A binder for this site on the DM2 domain-containing protein from Magnoliopsida had to meet two kinds of chemistry at once. The surface mixed leucines and aromatic rings, which favor burial away from water, with lysines, whose long hydrocarbon stems end in charges that need solvent or a polar partner.

The target sequence was: MDFSSKASYPSIAARHVLRLAQPACLQVAACAAPRPPSTAVKKKREPRGITKPRPVSPAMRDLLGVSEIPRTQALKLIWAYIKEHNLQDPENKKIIVCDEKLKTIFGGRDRVGFLEISGLINPHFLKEVE

The starting design, a helical minibinder of 67 residues, was: SEDFLAITYASGLPNMSPRVIREVVREALGRGISARALKRAVREFVPDDEEAYRRIARIIDEVEAES

Modelled complex:
């Protein structure tokens, strides 16, 4: 009885175990916790020049609360301080009316133009002595 | 340095009214800072707020067109 069921086997060994169709995984993620999408991290470019963190003088640290900061971020924090304390002259928003903390940074001046800020803070970024 | 100057002008813009922003932008462009450089600097100070960026960038373009 030559029953030779040869070879016509349907290959059921096609494993699809690698179907990680995670996107099609329609199951509800009942996790109430918000998932931060990526711890990411997309530092597109290395810090350099005005974006490189620099150590700051004690007076600047007292104002900003940090011991190292890039120049651009320092400007952001100084402007946040100015806005929070309403230090802009209401008749001329280009002029900052310094409080005691800003006077310490700005050489004792009561009023400074906003274009002077970056120059006045520049000495408060410490440099290496060679 | 021109990059430092663009950053200096841009740093205050998010905290100014539109009228003041126009005045500052006129001065910056009059000193030779390009509109592109100024917009690039502004992006550093409003990275999370696309609407604020677009508003300031529009003012920069309007002032540039005035010349």
């Amino acid at each position: 009885m030559d029953f030779s069921s040869k070879a016509s086997y349907p290959s059921i060994a096609a494993r699809h175990v690698l179907r990680l169709a995670q996107p099609a995984c329609l199951q509800v993620a009942a996790c109430a916790a918000p998932r931060p999408p990526s711890t990411a991290v997309k530092k597109k470019r290395e810090p350099r020049g005005i974006t490189k963190p620099r150590p700051v003088s004690p007076a600047m640290r007292d104002l900003l609360g940090v011991s190292e900061i890039p120049r651009t971020q320092a400007l952001k924090l100084i402007w946040a301080y100015i806005k929070e304390h309403n230090l802009q002259d209401p008749e001329n928003k280009k002029i900052i009316v310094c409080d005691e903390k800003l006077k310490t940074i700005f050489g004792g001046r009561d009023r400074v133009g906003f274009l002077e800020i970056s120059g006045l803070i520049n000495p408060h970024f410490l440099k290496e002595v060679e | 340095s021109e990059d430092f100057l663009a950053i200096t002008y841009a740093s205050g813009l998010p905290n100014m009214s539109p009228r003041v922003i126009r005045e500052v932008v006129r001065e910056a462009l009059g000193r030779g800072i390009s509109a592109r450089a100024l917009k690039r600097a502004v992006r550093e100070f409003v990275p999370d707020d696309e609407e604020a960026y677009r508003r300031i960038a529009r003012i920069i373009d309007e002032v540039e067109a005035e010349s």

All structures and binding outcomes here were computed, not measured. At the start, the binder's first helix lay against target Ile50, Thr72, Leu75, Leu115 and Ser118. The following loop and second helix reached target Trp79, Gln88, Lys93, Lys94 and Phe114, while the third helix met target Leu75 and Lys76. Each variant carried substitutions in the binder and was compared with its parent, the best design up to that point.

With Met16→Phe, in the loop after the first helix, computed binding went up. The methionine had rested only against target Phe114, whereas the phenylalanine also reached Trp79, Lys93 and Lys94, and binder Asn15 gained contact with target Lys83. A flat, nonpolar ring probably suited this patch of aromatic side chains and lysine stems. This variant became the parent.

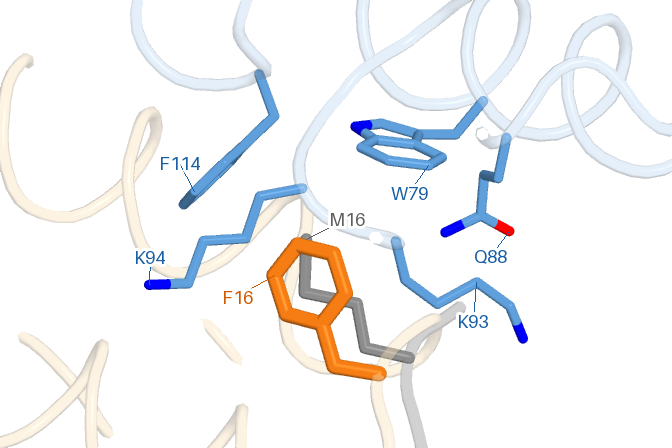
Met16→Phe, with the old side chain in gray, the new one in orange, and target Trp79, Gln88, Lys93, Lys94 and Phe114 in blue. Here and below, any dashes link polar atoms that lie close in one sampled model; the text goes by what most predictions agree on, which may be fewer bonds.

The variant combining Tyr9→Asn and Glu23→Gln underperformed in silico. In the first helix, Asn9 still touched target Leu115, but in the second, neutral Gln23 only grazed target Lys94, with which the glutamate had formed a salt bridge. Losing that charge pair was a plausible cause, although the smaller side chain at position 9 may also have mattered.

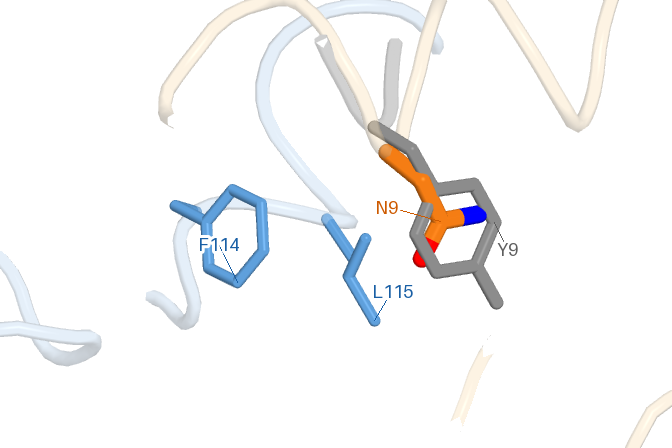
Tyr9→Asn beside target Phe114 and Leu115.

Phe16→Ile was predicted to bind more weakly. The isoleucine kept contact with target Lys93 but lost Trp79, Lys94 and Phe114, suggesting that a short, branched side chain, however hydrophobic, could not span the patch as the ring had.

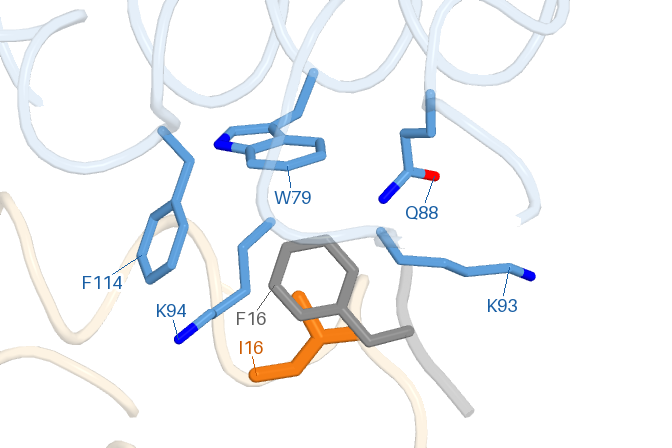
Phe16→Ile among target Trp79, Lys93, Lys94 and Phe114.

Asp3→Glu together with Ser17→Gly outperformed the parent in silico. Longer by a methylene group, Glu3 reached from the first helix to target Ile50, whereas the aspartate had no stable partner. Loop position 17 made no lasting target contact in either form, though glycine might have eased the backbone turn beside binder Phe16. Their contributions could not be separated, and both were carried forward.

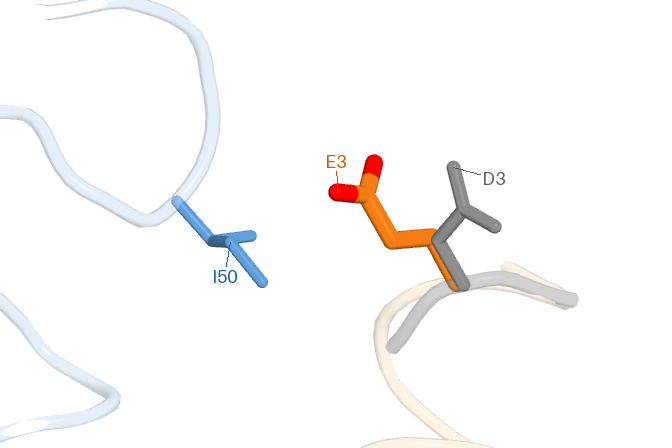
Asp3→Glu near target Ile50, with the old binder superimposed on the new pose.

When Glu3→Trp was paired with Ser11→Trp, computed binding went down. Trp3 simply kept the contact with target Ile50. Further along the first helix, Ser11 had touched target Leu75 and hydrogen-bonded to Trp79, and Trp11 extended this to Ile78, Phe114 and Ile117. However, binder Thr8 no longer packed against target Ser118, and binder Asn15 parted from target Lys83 and Gln88. The added bulk may have won its contacts by displacing its neighbors.

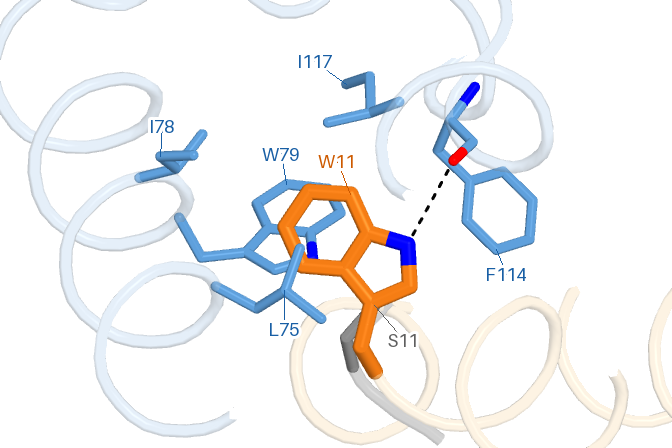
Ser11→Trp with target Leu75, Ile78, Trp79, Phe114 and Ile117.

Pro47→Glu, in the loop after the third helix, left computed binding essentially unchanged. The proline had scarcely reached target Lys76, and the glutamate formed a salt bridge with it. An exposed ion pair often does little more than repay the cost of shedding water, which may have applied here. The parent was retained.

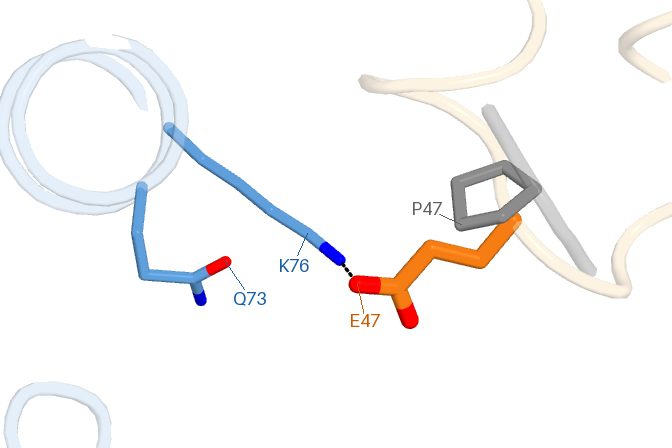
Pro47→Glu near target Gln73 and Lys76.

A variant with Ser11→Tyr and Pro47→Asp was predicted to bind more tightly. Tyr11 gave up the backbone hydrogen bond with target Trp79 and lay against Leu75 and Lys76, while Asp47 formed a salt bridge with that same lysine. Binder Phe4 gained target Ile50, Thr72 and Leu75, although binder Phe45 lost Leu75. The first helix appeared to sit more snugly, but neither substitution was tested alone. Both passed into the new parent.

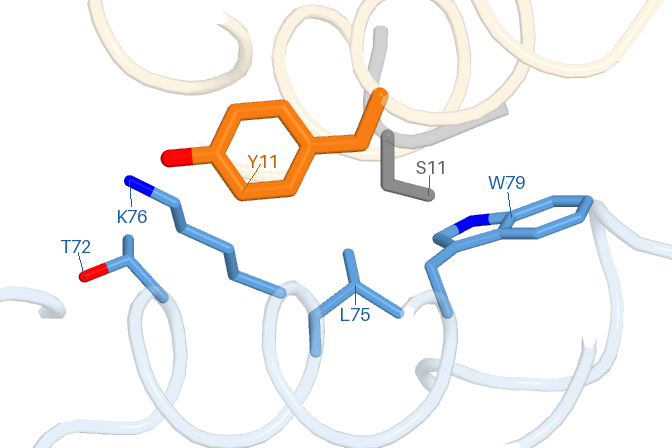
Ser11→Tyr with target Thr72, Leu75, Lys76 and Trp79.

With Phe16→Tyr, computed binding fell sharply. The ring still met target Trp79, Lys93 and Lys94 but lost Phe114, which binder Tyr9 now touched. Since the only chemical difference was a hydroxyl group, the site seemed to lack either room or a hydrogen-bonding partner at the ring's tip.

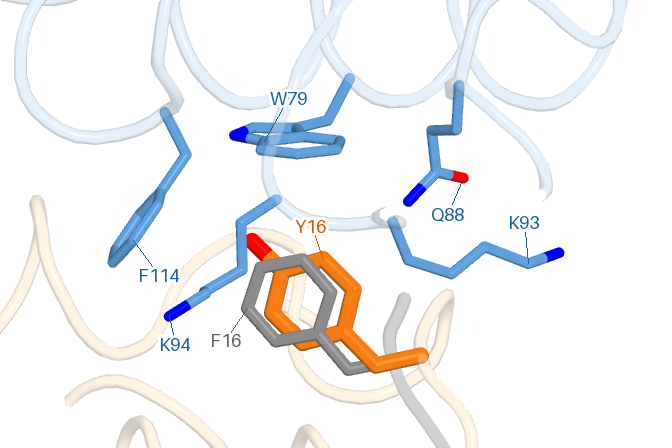
Phe16→Tyr among target Trp79, Lys93, Lys94 and Phe114.

Gly12→Tyr with Val24→Ala underperformed by a wide margin in silico. In the parent, Gly12 of the first helix had just brushed target Trp79 and Phe114, and Val24 of the second had leaned on target Lys94 and Phe114. The variant could not be placed reliably on the target, so crowding at position 12 and lost packing at position 24 remained conjectures.

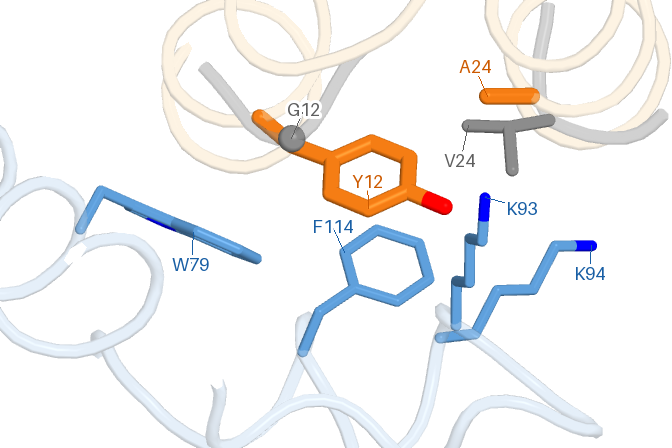
Gly12→Tyr and Val24→Ala with target Trp79, Lys93, Lys94 and Phe114.

The combination of Ile7→Arg and Phe16→Val was predicted to bind far more weakly. Arg7 preserved the first helix's contact with target Thr72, but Val16 held only target Phe114, losing Trp79, Lys93 and Lys94. Binder Phe4, Thr8 and Val24 also lost some packing. The valine's short reach echoed that of isoleucine, although a penalty from the arginine's charge could not be excluded.

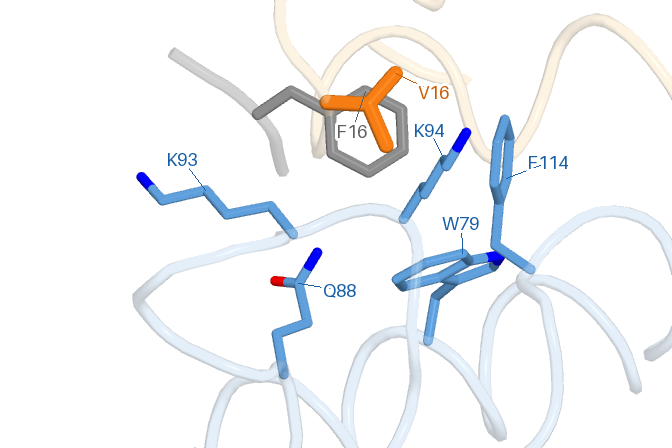
Phe16→Val among target Trp79, Lys93, Lys94 and Phe114.

Pairing Val24→Ala with Glu44→Val sent computed binding steeply down. Ala24 no longer reached target Lys94 or Phe114. In the third helix, Val44 kept the backbone hydrogen bond to target Lys76 and added contact with Thr72. Meanwhile, binder Phe4 left target Thr72, Leu75 and Ser118 and gained Gly49, and binder Tyr11 reached target Phe114. Either substitution could have caused this apparent shift of the first helix.

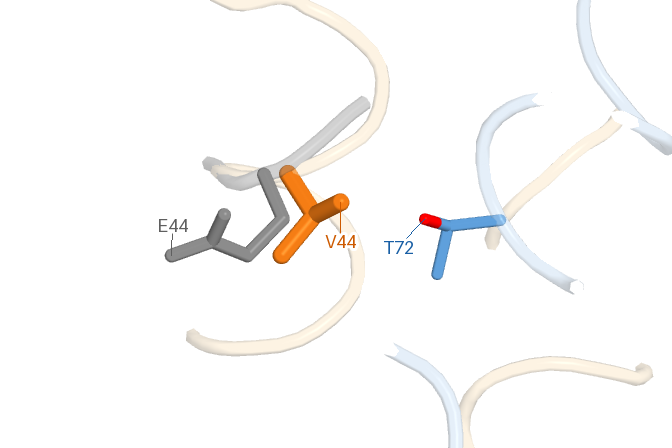
Glu44→Val near target Thr72, with the old binder superimposed on the new pose.

The variant carrying Gly12→Pro and Asn15→Ala underperformed in silico. Pro12 made fuller contact with target Trp79 and Phe114 than glycine had, and Ala15 preserved the loop's contacts with target Trp79, Lys83 and Gln88. Yet binder Phe16 lost target Trp79, and binder Val24 lost target Lys94. Proline may have distorted the end of the helix, though the alanine could have contributed.

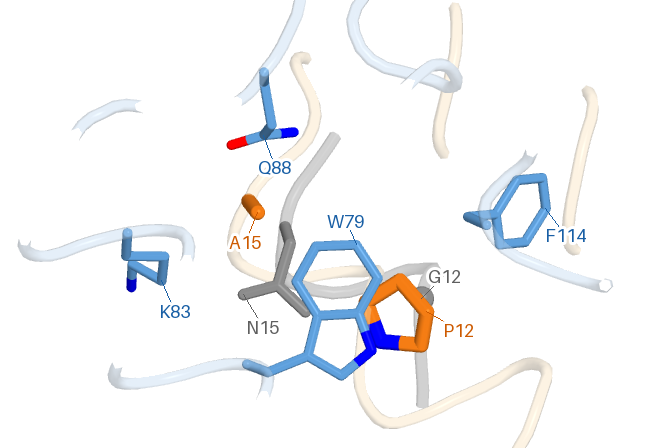
Gly12→Pro and Asn15→Ala with target Trp79, Lys83, Gln88 and Phe114.

For Asn15→Val, predicted binding was much weaker. Valine still touched target Trp79 and Lys83, but the backbone hydrogen bond to Gln88 disappeared, and binder Phe4 lost target Ile50, Arg71 and Thr72. Because alanine had kept that bond, valine's branching next to the backbone plausibly disfavored the loop shape that supported it.

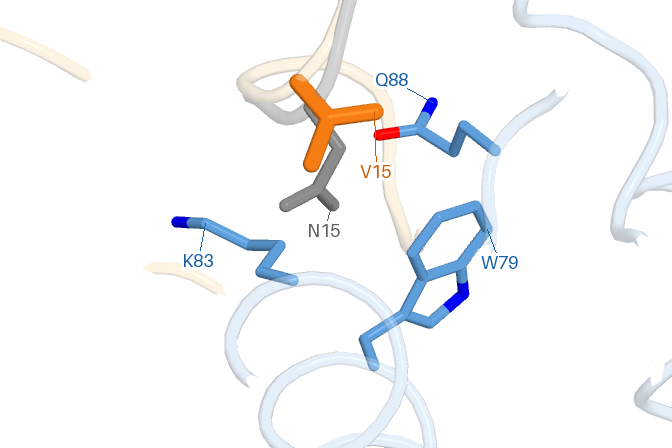
Asn15→Val beside target Trp79, Lys83 and Gln88.

Tyr11→Ser and Phe16→Met, which restored the starting residues at both positions, lowered computed binding greatly. Ser11 hydrogen-bonded to target Trp79 instead of covering Leu75 and Lys76, while Met16 retained target Lys93, Lys94 and Phe114 but not Trp79. Binder Phe4 also withdrew from target Thr72 and Leu75. The regained hydrogen bonding apparently could not replace the packing of the two rings.

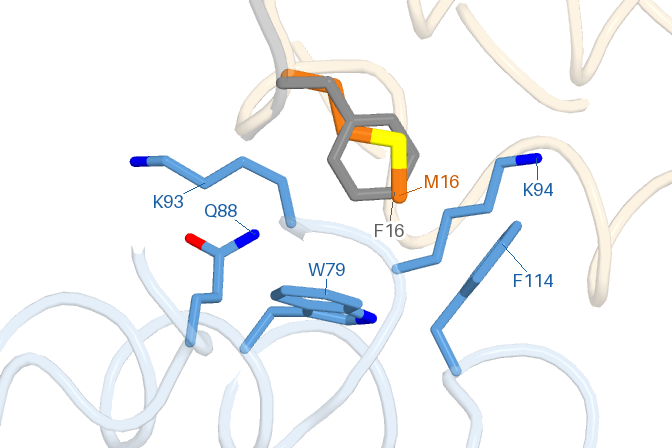
Phe16→Met among target Trp79, Lys93, Lys94 and Phe114.

Asn15→Pro with Val20→Ala substantially underperformed the parent in silico. No dependable bound arrangement emerged, so contacts could not explain the result. Proline lacks a backbone amide hydrogen and might have disrupted the loop's bond to target Gln88, while alanine shortened a second-helix side chain that had rested on target Lys94.

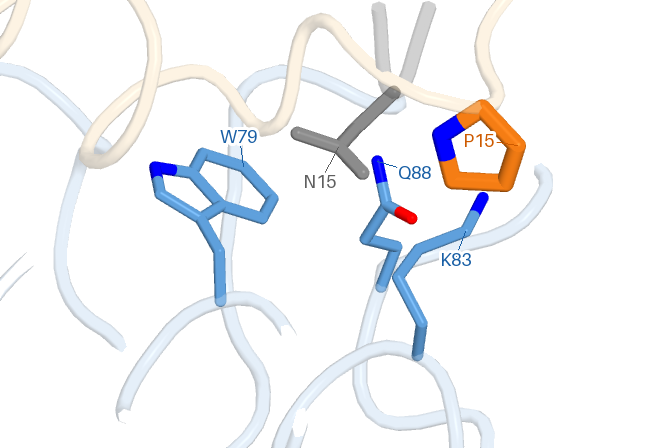
Asn15→Pro near target Trp79, Lys83 and Gln88, with the variant superimposed on the parent's pose.

With Ser1→Phe and Phe16→Lys, computed binding dropped markedly. The terminal serine had only skimmed target Ile50, and the variant's placement was too uncertain to assign new contacts. Replacing the ring at position 16 with a positive charge beside target Lys93 and Lys94 was a likely liability, but it was not isolated.

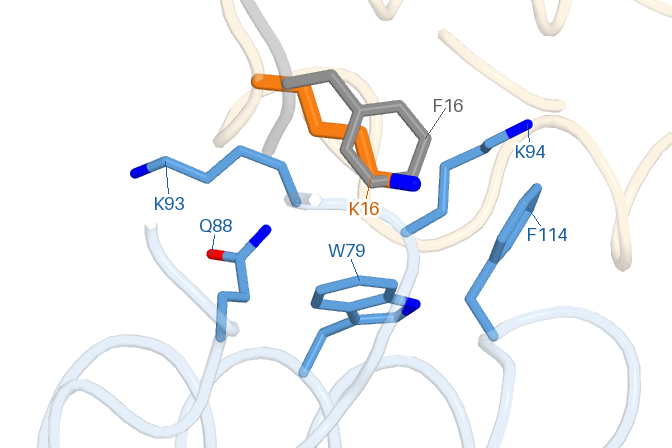
Phe16→Lys near target Trp79, Lys93, Lys94 and Phe114, with the variant superimposed on the parent's pose.

Phe45→Leu, in the third helix, was predicted to bind much more weakly. Leucine stayed against target Lys76 but no longer reached Trp79, and binder Asp47 lost its salt bridge to that lysine. The ring may have both covered the tryptophan and helped to position the lysine for pairing.

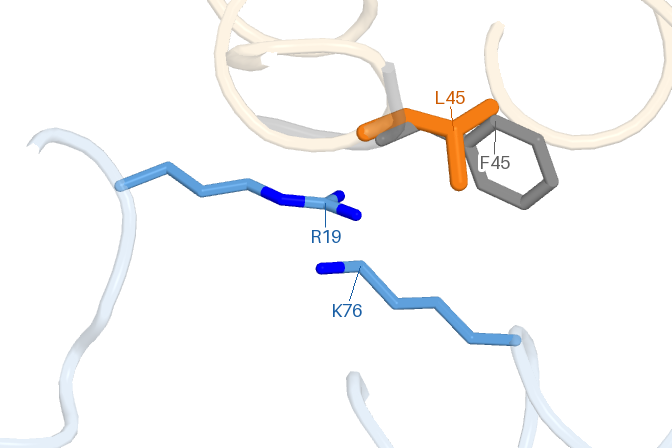
Phe45→Leu with target Arg19 and Lys76, the old binder superimposed on the new pose.

The best design overall carried Asp3→Glu, Ser11→Tyr, Met16→Phe, Ser17→Gly and Pro47→Asp. It far outperformed the starting design in silico, and its interface was predicted with confidence.

Its sequence was: SEEFLAITYAYGLPNFGPRVIREVVREALGRGISARALKRAVREFVDDDEEAYRRIARIIDEVEAES

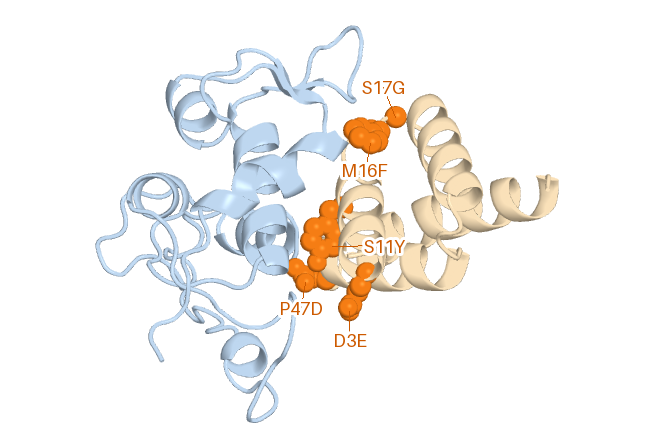
The final complex, with the target in pale blue, the binder in pale orange and the side chains that differ from the start as orange spheres.

Taken together, the predictions favored a binder that laid aromatic rings across the target's nonpolar side chains and lysine stems. The clearest preferences were for Phe16, against target Trp79, Lys93, Lys94 and Phe114, and Phe45, against target Lys76 and Trp79. Along the first helix, Glu3, Phe4, Ile7, Thr8, Tyr9 and Tyr11 covered the surface formed by target Ile50, Thr72, Leu75, Leu115 and Ser118. Binder Asn15 supplied a backbone hydrogen bond to target Gln88, and binder Val20 and Val24 added compact nonpolar packing around target Lys94. Acidic side chains at binder positions 23 and 47 complemented target Lys94 and Lys76, although adding a salt bridge at position 47 did not by itself raise computed binding.

The predictions disfavored isoleucine or tyrosine at binder position 16, valine at 15 and leucine at 45. With less certainty, because the substitutions came in pairs, they also argued against valine or lysine at 16, tryptophan at 11, replacing Gly12, proline at 15, neutralizing Glu23 and trimming Val20 or Val24. Extra contacts at one position were a poor guide to predicted binding when the loop or the first helix lost its own.